The target is a glutaredoxin domain-containing protein.

Target sequence: MKVEMYTLSTCPWCNKTKEFFKEKNIDFNYIDYDLADDEEKKRIIADMRQSAGQTSFPFVKIDDEVVVGYDIDKYEELIAKAS

Starting minibinder sequence: SEEERRRRFEEVKRELEEEMYGLFGDISLREFARRNNMEEEDAEDVYEDQLANDERNAPQFMREQGGTEEEIEEVRRMFQRMYDRFMERAKREQ

All structures and binding outcomes here are computed predictions, not measurements.

Problem 1. The starting design is the first reference. Its Met20 rests on target Pro12, Met38 rests on target Tyr33, and Asn36 only grazes the target. What follows from mutating methionine 20 to leucine, asparagine 36 to histidine and methionine 38 to tyrosine?

Solution. A large predicted loss follows, and the reference stands. The variant cannot be placed reliably on the target, so the cause is unclear.

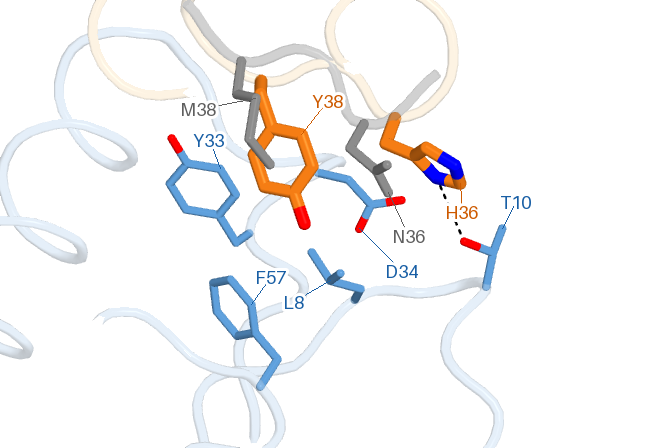
Asparagine 36 to histidine and methionine 38 to tyrosine (old side chains gray, new orange) appear near target Thr10, Tyr33 and Asp34 (blue). The close-ups each come from a single predicted structure, whose polar contacts are dashed; the text follows the consensus of the predictions, so the two can differ.

Problem 2. Binder Asn36, in helix 2, brushes target Leu8, Thr10, Tyr33, Asp34 and Lys41. How does asparagine 36 to glutamate fare alone?

Solution. The calculation disfavors it. Repulsion from target Asp34 is conceivable, but the binding arrangement is too uncertain to tell.

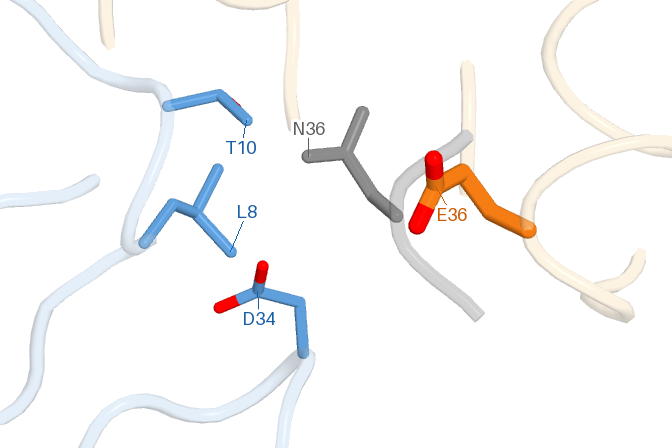
Asparagine 36 to glutamate is overlaid on the earlier pose, near target Leu8, Thr10 and Asp34.

Problem 3. Binder Leu23 skims target Pro12 and its neighbors, while Asp45 forms a salt bridge with target Arg49. What about leucine 23 to arginine with aspartate 45 to leucine?

Solution. The pair is inferior by the score and yields no dependable pose. Leucine cannot form the salt bridge, though either mutation could be responsible.

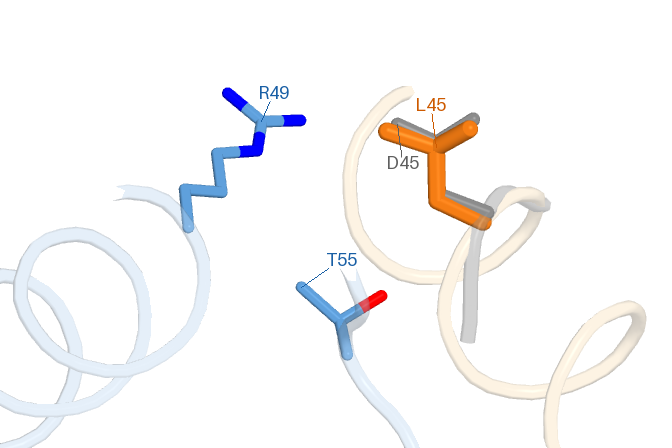
Aspartate 45 to leucine is shown with target Arg49 and Thr55.

Problem 4. Binder Asn36 touches the target lightly, Tyr47 has no lasting contact, and Asn57 lies against target Tyr70, hydrogen-bonding to its backbone. What comes of asparagine 36 to glutamate, tyrosine 47 to leucine and asparagine 57 to serine?

Solution. This is a predicted gain and becomes the reference. Ser57 keeps the Tyr70 contacts and adds packing on target Trp13, while binder Gln60 picks up target Asp71. Leu47 makes no steady contact, and Glu36 sits near the like-charged target Asp34. The smaller serine may let helix 3 settle differently, but no variant isolates it. Glu36 alone was disfavored, so its partners probably matter.

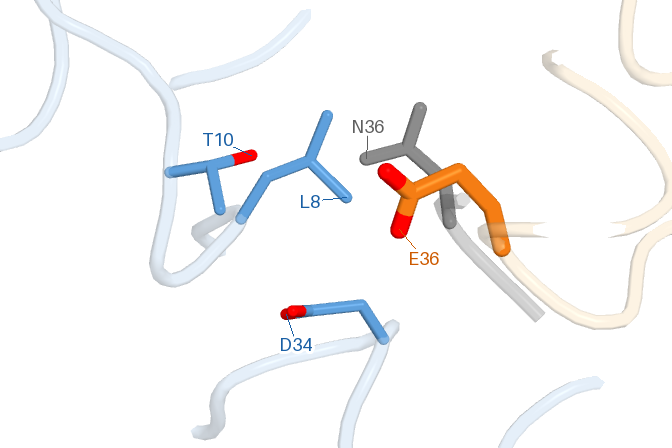
Asparagine 36 to glutamate is shown with target Leu8, Thr10 and Asp34.

Problem 5. Binder Glu64, in helix 3, lies near another negative charge, target Glu76. What does glutamate 64 to arginine do?

Solution. The calculation favors it, and it is carried forward. Arg64 forms a salt bridge with Glu76 and packs against target Ile72. Replacing repulsion with attraction is the likely reason.

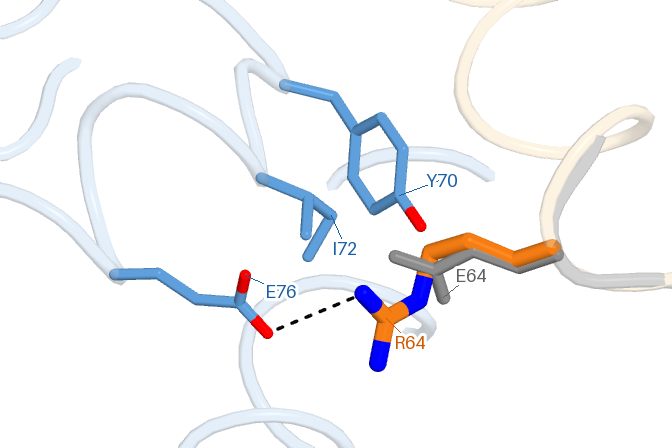
Glutamate 64 to arginine is shown with target Tyr70, Ile72 and Glu76.

Problem 6. Binder Leu16 leans on target Trp13, Phe32 grazes target Leu8, and Asp45 pairs with target Arg49. How do leucine 16 to glutamate, phenylalanine 32 to valine and aspartate 45 to tyrosine fare together?

Solution. They are far inferior by the score. Glu16 pairs with target Lys16, Tyr45 reaches target Gly53 and Gln54, and Val32 loses touch. These contacts apparently cannot replace the Trp13 packing, the Arg49 bridge and two hydrogen bonds lost along helix 3.

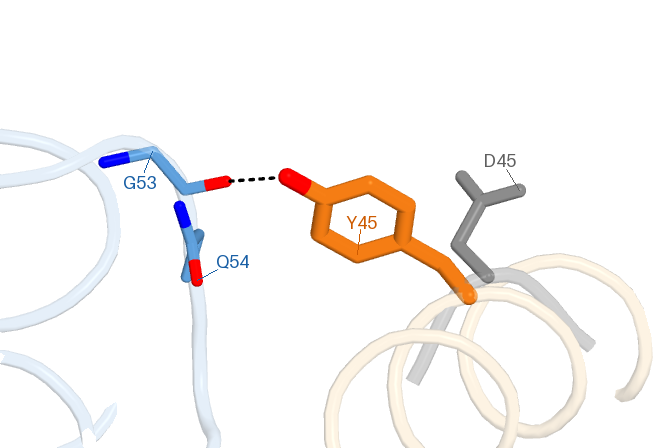
Aspartate 45 to tyrosine appears near target Gly53 and Gln54, with the old binder overlaid on the new pose.

Problem 7. Binder Glu15, in helix 1, has no persistent target contact. Does glutamate 15 to glutamine matter?

Solution. The prediction is essentially unchanged, and the reference stays. Gln15 also keeps clear of the target, so this charge seems dispensable.

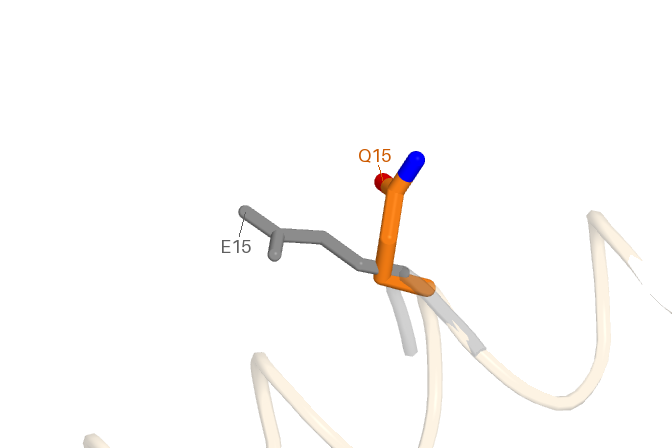
Glutamate 15 to glutamine has no target residue close enough to draw.

Problem 8. Binder Met20 covers target Pro12, and Asp49 hydrogen-bonds to the side chain and backbone of target Thr55. What results from methionine 20 to aspartate with aspartate 49 to leucine?

Solution. The result is a predicted loss. Asp20 hardly reaches the target, while Leu49 packs on target Gln54 and Thr55 without the hydrogen bonds. Each mutation plausibly mismatches its site, one putting charge beside a nonpolar ring and the other leaving polar groups unpaired.

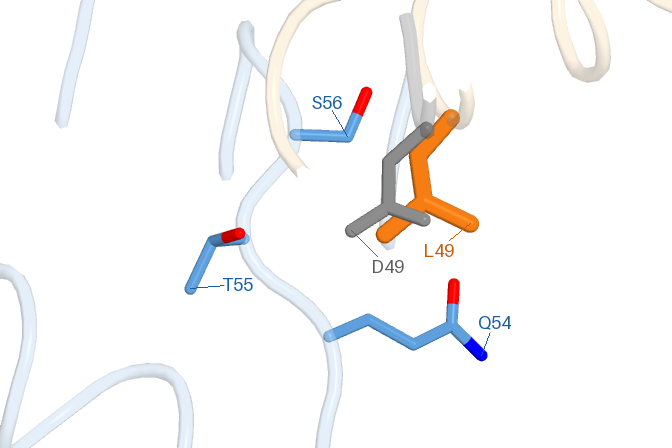
Aspartate 49 to leucine is shown with target Gln54, Thr55 and Ser56.

Problem 9. Binder Asn53 hydrogen-bonds to target Gln54 and Ser56. How does asparagine 53 to aspartate compare?

Solution. It is about level by the score and is not kept. Asp53 retains only the Ser56 bond, and binder Gln50 loses some contacts, while Arg64 gains a bridge to target Asp73. These shifts may roughly cancel.

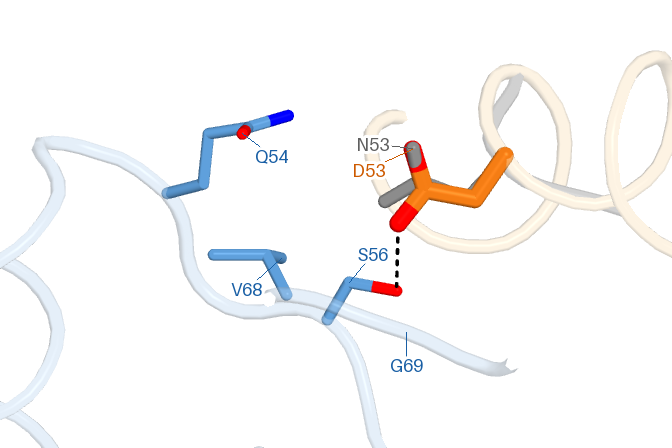
Asparagine 53 to aspartate is shown with target Gln54, Ser56, Val68 and Gly69.

Problem 10. Binder Leu16 sits against target Trp13. What is the effect of leucine 16 to lysine?

Solution. It is disfavored by the calculation. The lysine still packs on Trp13, but binder Glu19 loses its bridge to target Lys16, and Met20 leaves target Pro12. A positive charge near the target's lysine may unsettle helix 1.

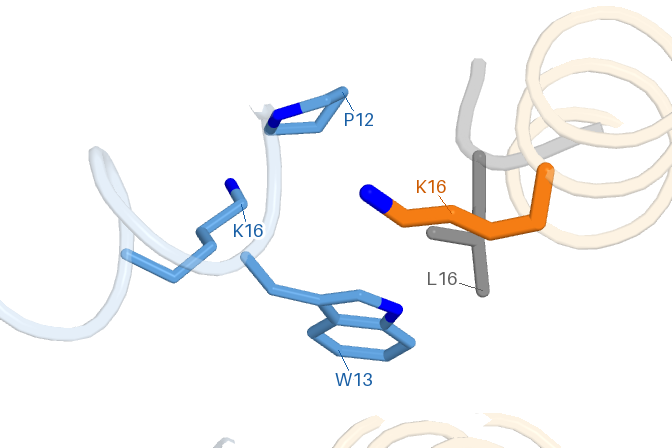
Leucine 16 to lysine is shown with target Pro12, Trp13 and Lys16.

Problem 11. Binder Leu16 and Val46 pack on target Trp13 and Phe57, respectively. What happens with leucine 16 to serine and valine 46 to tyrosine?

Solution. A loss is predicted. Ser16 falls out of contact. Tyr46 spreads across target Leu8, Ser56 and Phe57 and gains a backbone hydrogen bond with Thr55, but binder Asp49 loses a bond to that threonine. Either missing packing or added bulk could be at fault.

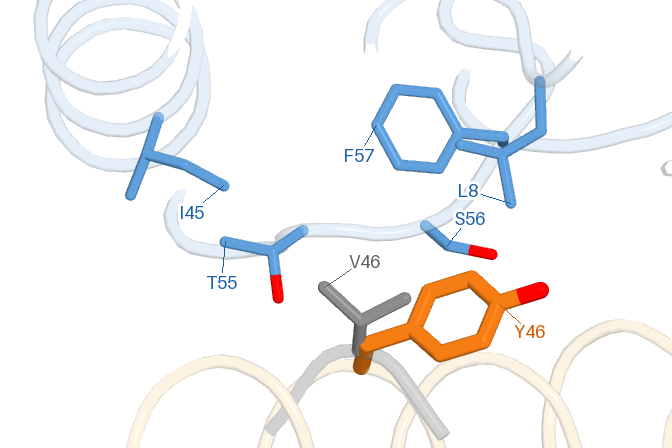
Valine 46 to tyrosine is shown with target Leu8, Thr55, Ser56 and Phe57.

Problem 12. Binder Asn53 bonds to target Gln54 and Ser56. Gln60 hydrogen-bonds to target Asp71 and the backbone of Ile72 and Asp73. How do asparagine 53 to methionine and glutamine 60 to asparagine fare?

Solution. By the score, the variant is inferior. Met53 trades hydrogen bonds for packing on target Ser56 and Gly69. Asn60 loses every steady contact, probably because it is one carbon too short.

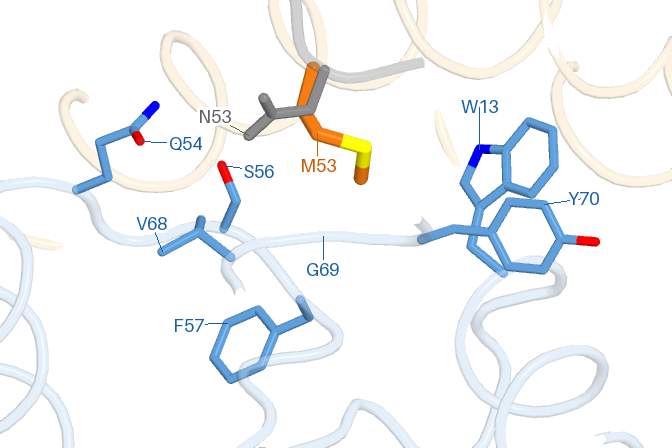
Asparagine 53 to methionine is shown with target Gln54, Ser56 and Gly69.

Problem 13. Binder Glu36 now hydrogen-bonds to target Thr10 while lying near the acidic Asp34. What about glutamate 36 to isoleucine?

Solution. The calculation has no clear preference, so Glu36 stays. Ile36 packs on target Leu8, and that contact, with relief from repulsion, may offset the missing hydrogen bond.

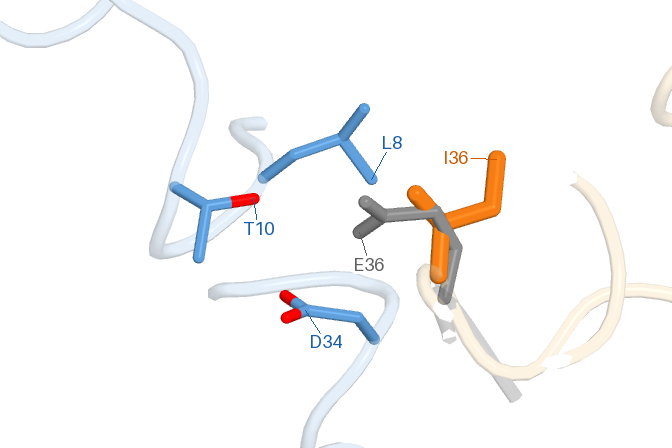
Glutamate 36 to isoleucine is shown with target Leu8, Thr10 and Asp34.

Problem 14. Binder Glu19 touches target Pro12 and pairs with Lys16, Met38 rests on target Tyr33, and Gln50 hydrogen-bonds to target Ser56 and the Phe57 backbone. What follows from glutamate 19 to lysine, methionine 38 to tyrosine and glutamine 50 to methionine?

Solution. The predicted loss is large. Lys19 keeps only the Pro12 contact, Tyr38 and Met50 disengage, and binder Val46 leaves Phe57. Damage at several sites probably adds up.

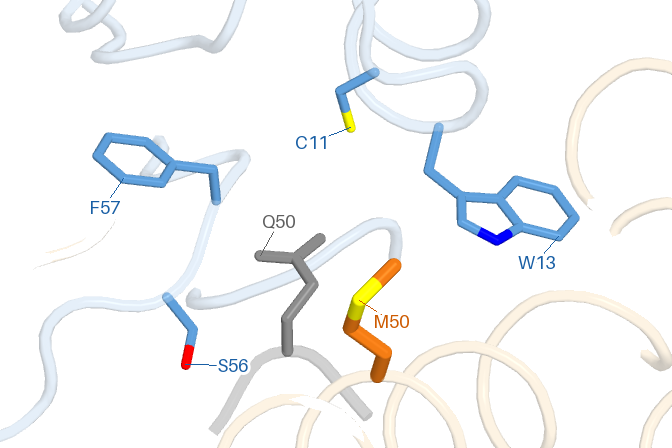
Glutamine 50 to methionine is shown with target Trp13, Ser56 and Phe57.

Problem 15. Binder Glu19 bridges to target Lys16, Phe32 brushes target Leu8, and Gln60 bonds along target Asp71 to Asp73. How do glutamate 19 to aspartate, phenylalanine 32 to lysine and glutamine 60 to glutamate compare?

Solution. The calculation strongly disfavors them. Asp19 loses the bridge, perhaps for lack of reach, and Lys32 makes no lasting contact. Glu60, whose side chain cannot donate hydrogen bonds as glutamine's does, faces the like charge of Asp73. Any of these could contribute.

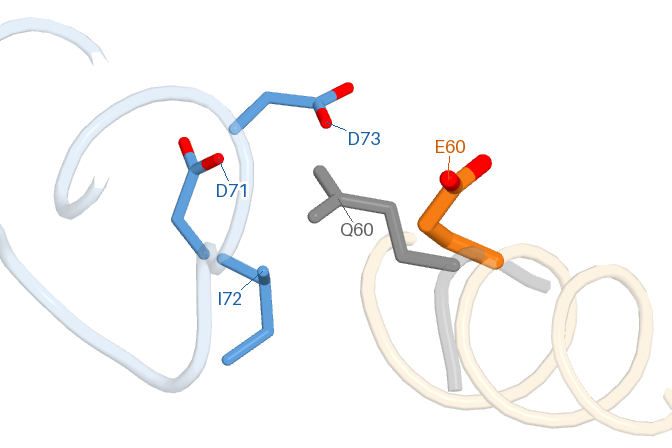
Glutamine 60 to glutamate is shown with target Asp71, Ile72 and Asp73.

Problem 16. Binder Asn37, in a loop, has a backbone hydrogen bond with target Lys41. Tyr83, in helix 4, has no steady target contact. What comes of asparagine 37 to aspartate with tyrosine 83 to arginine?

Solution. The pair is superior by the score and becomes the reference. Asp37 packs against Lys41 and forms a salt bridge with it, while Arg83 stays off the target. The charge pair is a plausible cause, though neither mutation is tested alone.

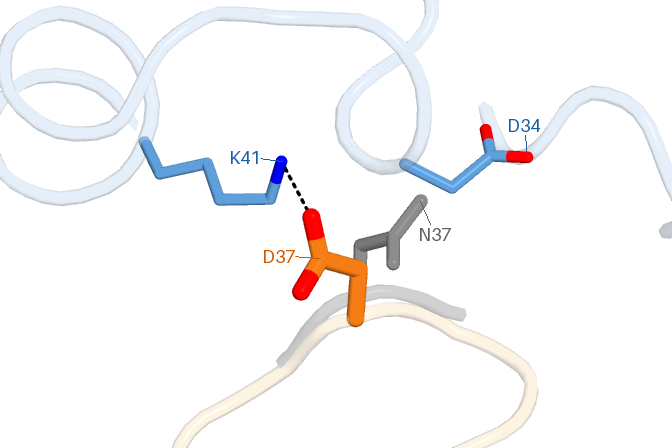
Asparagine 37 to aspartate is shown with target Asp34 and Lys41.

Problem 17. Binder Arg85, in helix 4, makes no regular contact with the target. What does arginine 85 to valine do?

Solution. It brings a predicted gain and is kept. Val85 makes no contact either. Elsewhere, binder Glu36, Asp37 and Asn53 add contacts while Met20 and Val46 shed some. The effect seems indirect, and the contacts do not explain it.

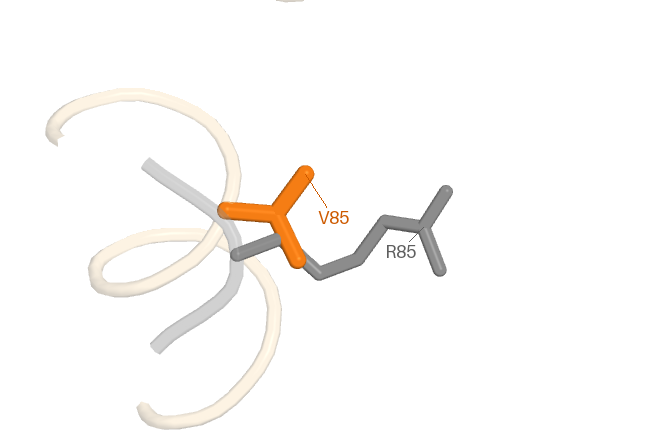
Arginine 85 to valine has no target residue within drawing range.

Problem 18. Binder Glu3 and Glu15 lack steady target contacts, and Val46 packs on target Phe57. What results from glutamate 3 to alanine, glutamate 15 to glutamine and valine 46 to phenylalanine?

Solution. The variant is far inferior by the score. Ala3 and Gln15 remain out of contact. Phe46 touches target Ile45, Thr55 and Phe57, while binder Glu36 shifts from target Thr10 to Lys41. Since Gln15 was neutral earlier, the bulky ring is a reasonable suspect, though Ala3 is not excluded.

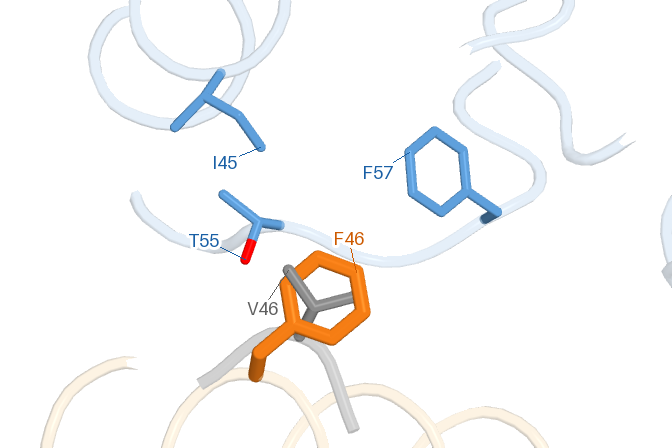
Valine 46 to phenylalanine is shown with target Ile45, Thr55 and Phe57.

The best design comes from round 17, a large predicted gain over the start with a confidently modelled interface. It carries Glu36, Asp37, Leu47, Ser57, Arg64, Arg83 and Val85.

Final sequence: SEEERRRRFEEVKRELEEEMYGLFGDISLREFARREDMEEEDAEDVLEDQLANDERSAPQFMRRQGGTEEEIEEVRRMFQRMRDVFMERAKREQ

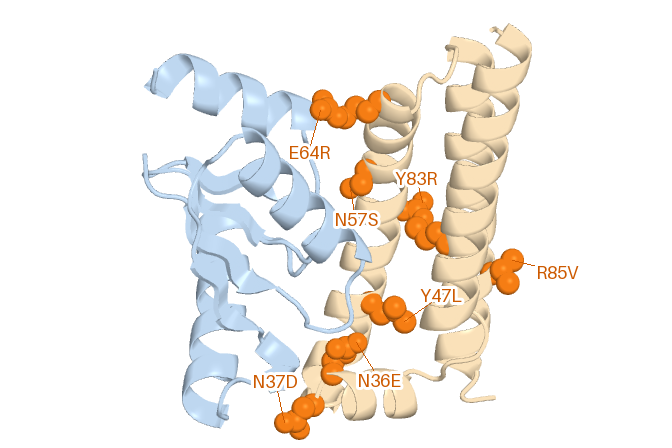
The final complex shows the target in pale blue, the binder in pale orange and the mutated side chains as orange spheres.

The predictions favor a binder that covers the target's exposed rings with nonpolar side chains: Leu16 and Phe61 on target Trp13, Met38 on target Tyr33, and the compact Val46 on target Phe57. Along helix 3 they favor hydrogen-bonding residues, with Asp49 at target Thr55, Gln50 at the Phe57 backbone, Ser57 at the Tyr70 backbone, and a full-length glutamine at 60 for target Asp71 to Asp73.

Opposite charges complete the modelled interface. Binder Arg64 facing target Glu76 has the clearest support, while Glu19 meets target Lys16, Asp37 meets target Lys41, and Asp42 and Asp45 meet target Arg49. Binder positions 15, 36 and 53 tolerate some change.

The calculation disfavors lysine at binder position 16. On weaker evidence from combined mutations, it also argues against other polar residues there, aromatic rings at 38 or 46, shortening or acidifying Gln60, and trading salt bridges or hydrogen bonds for packing alone.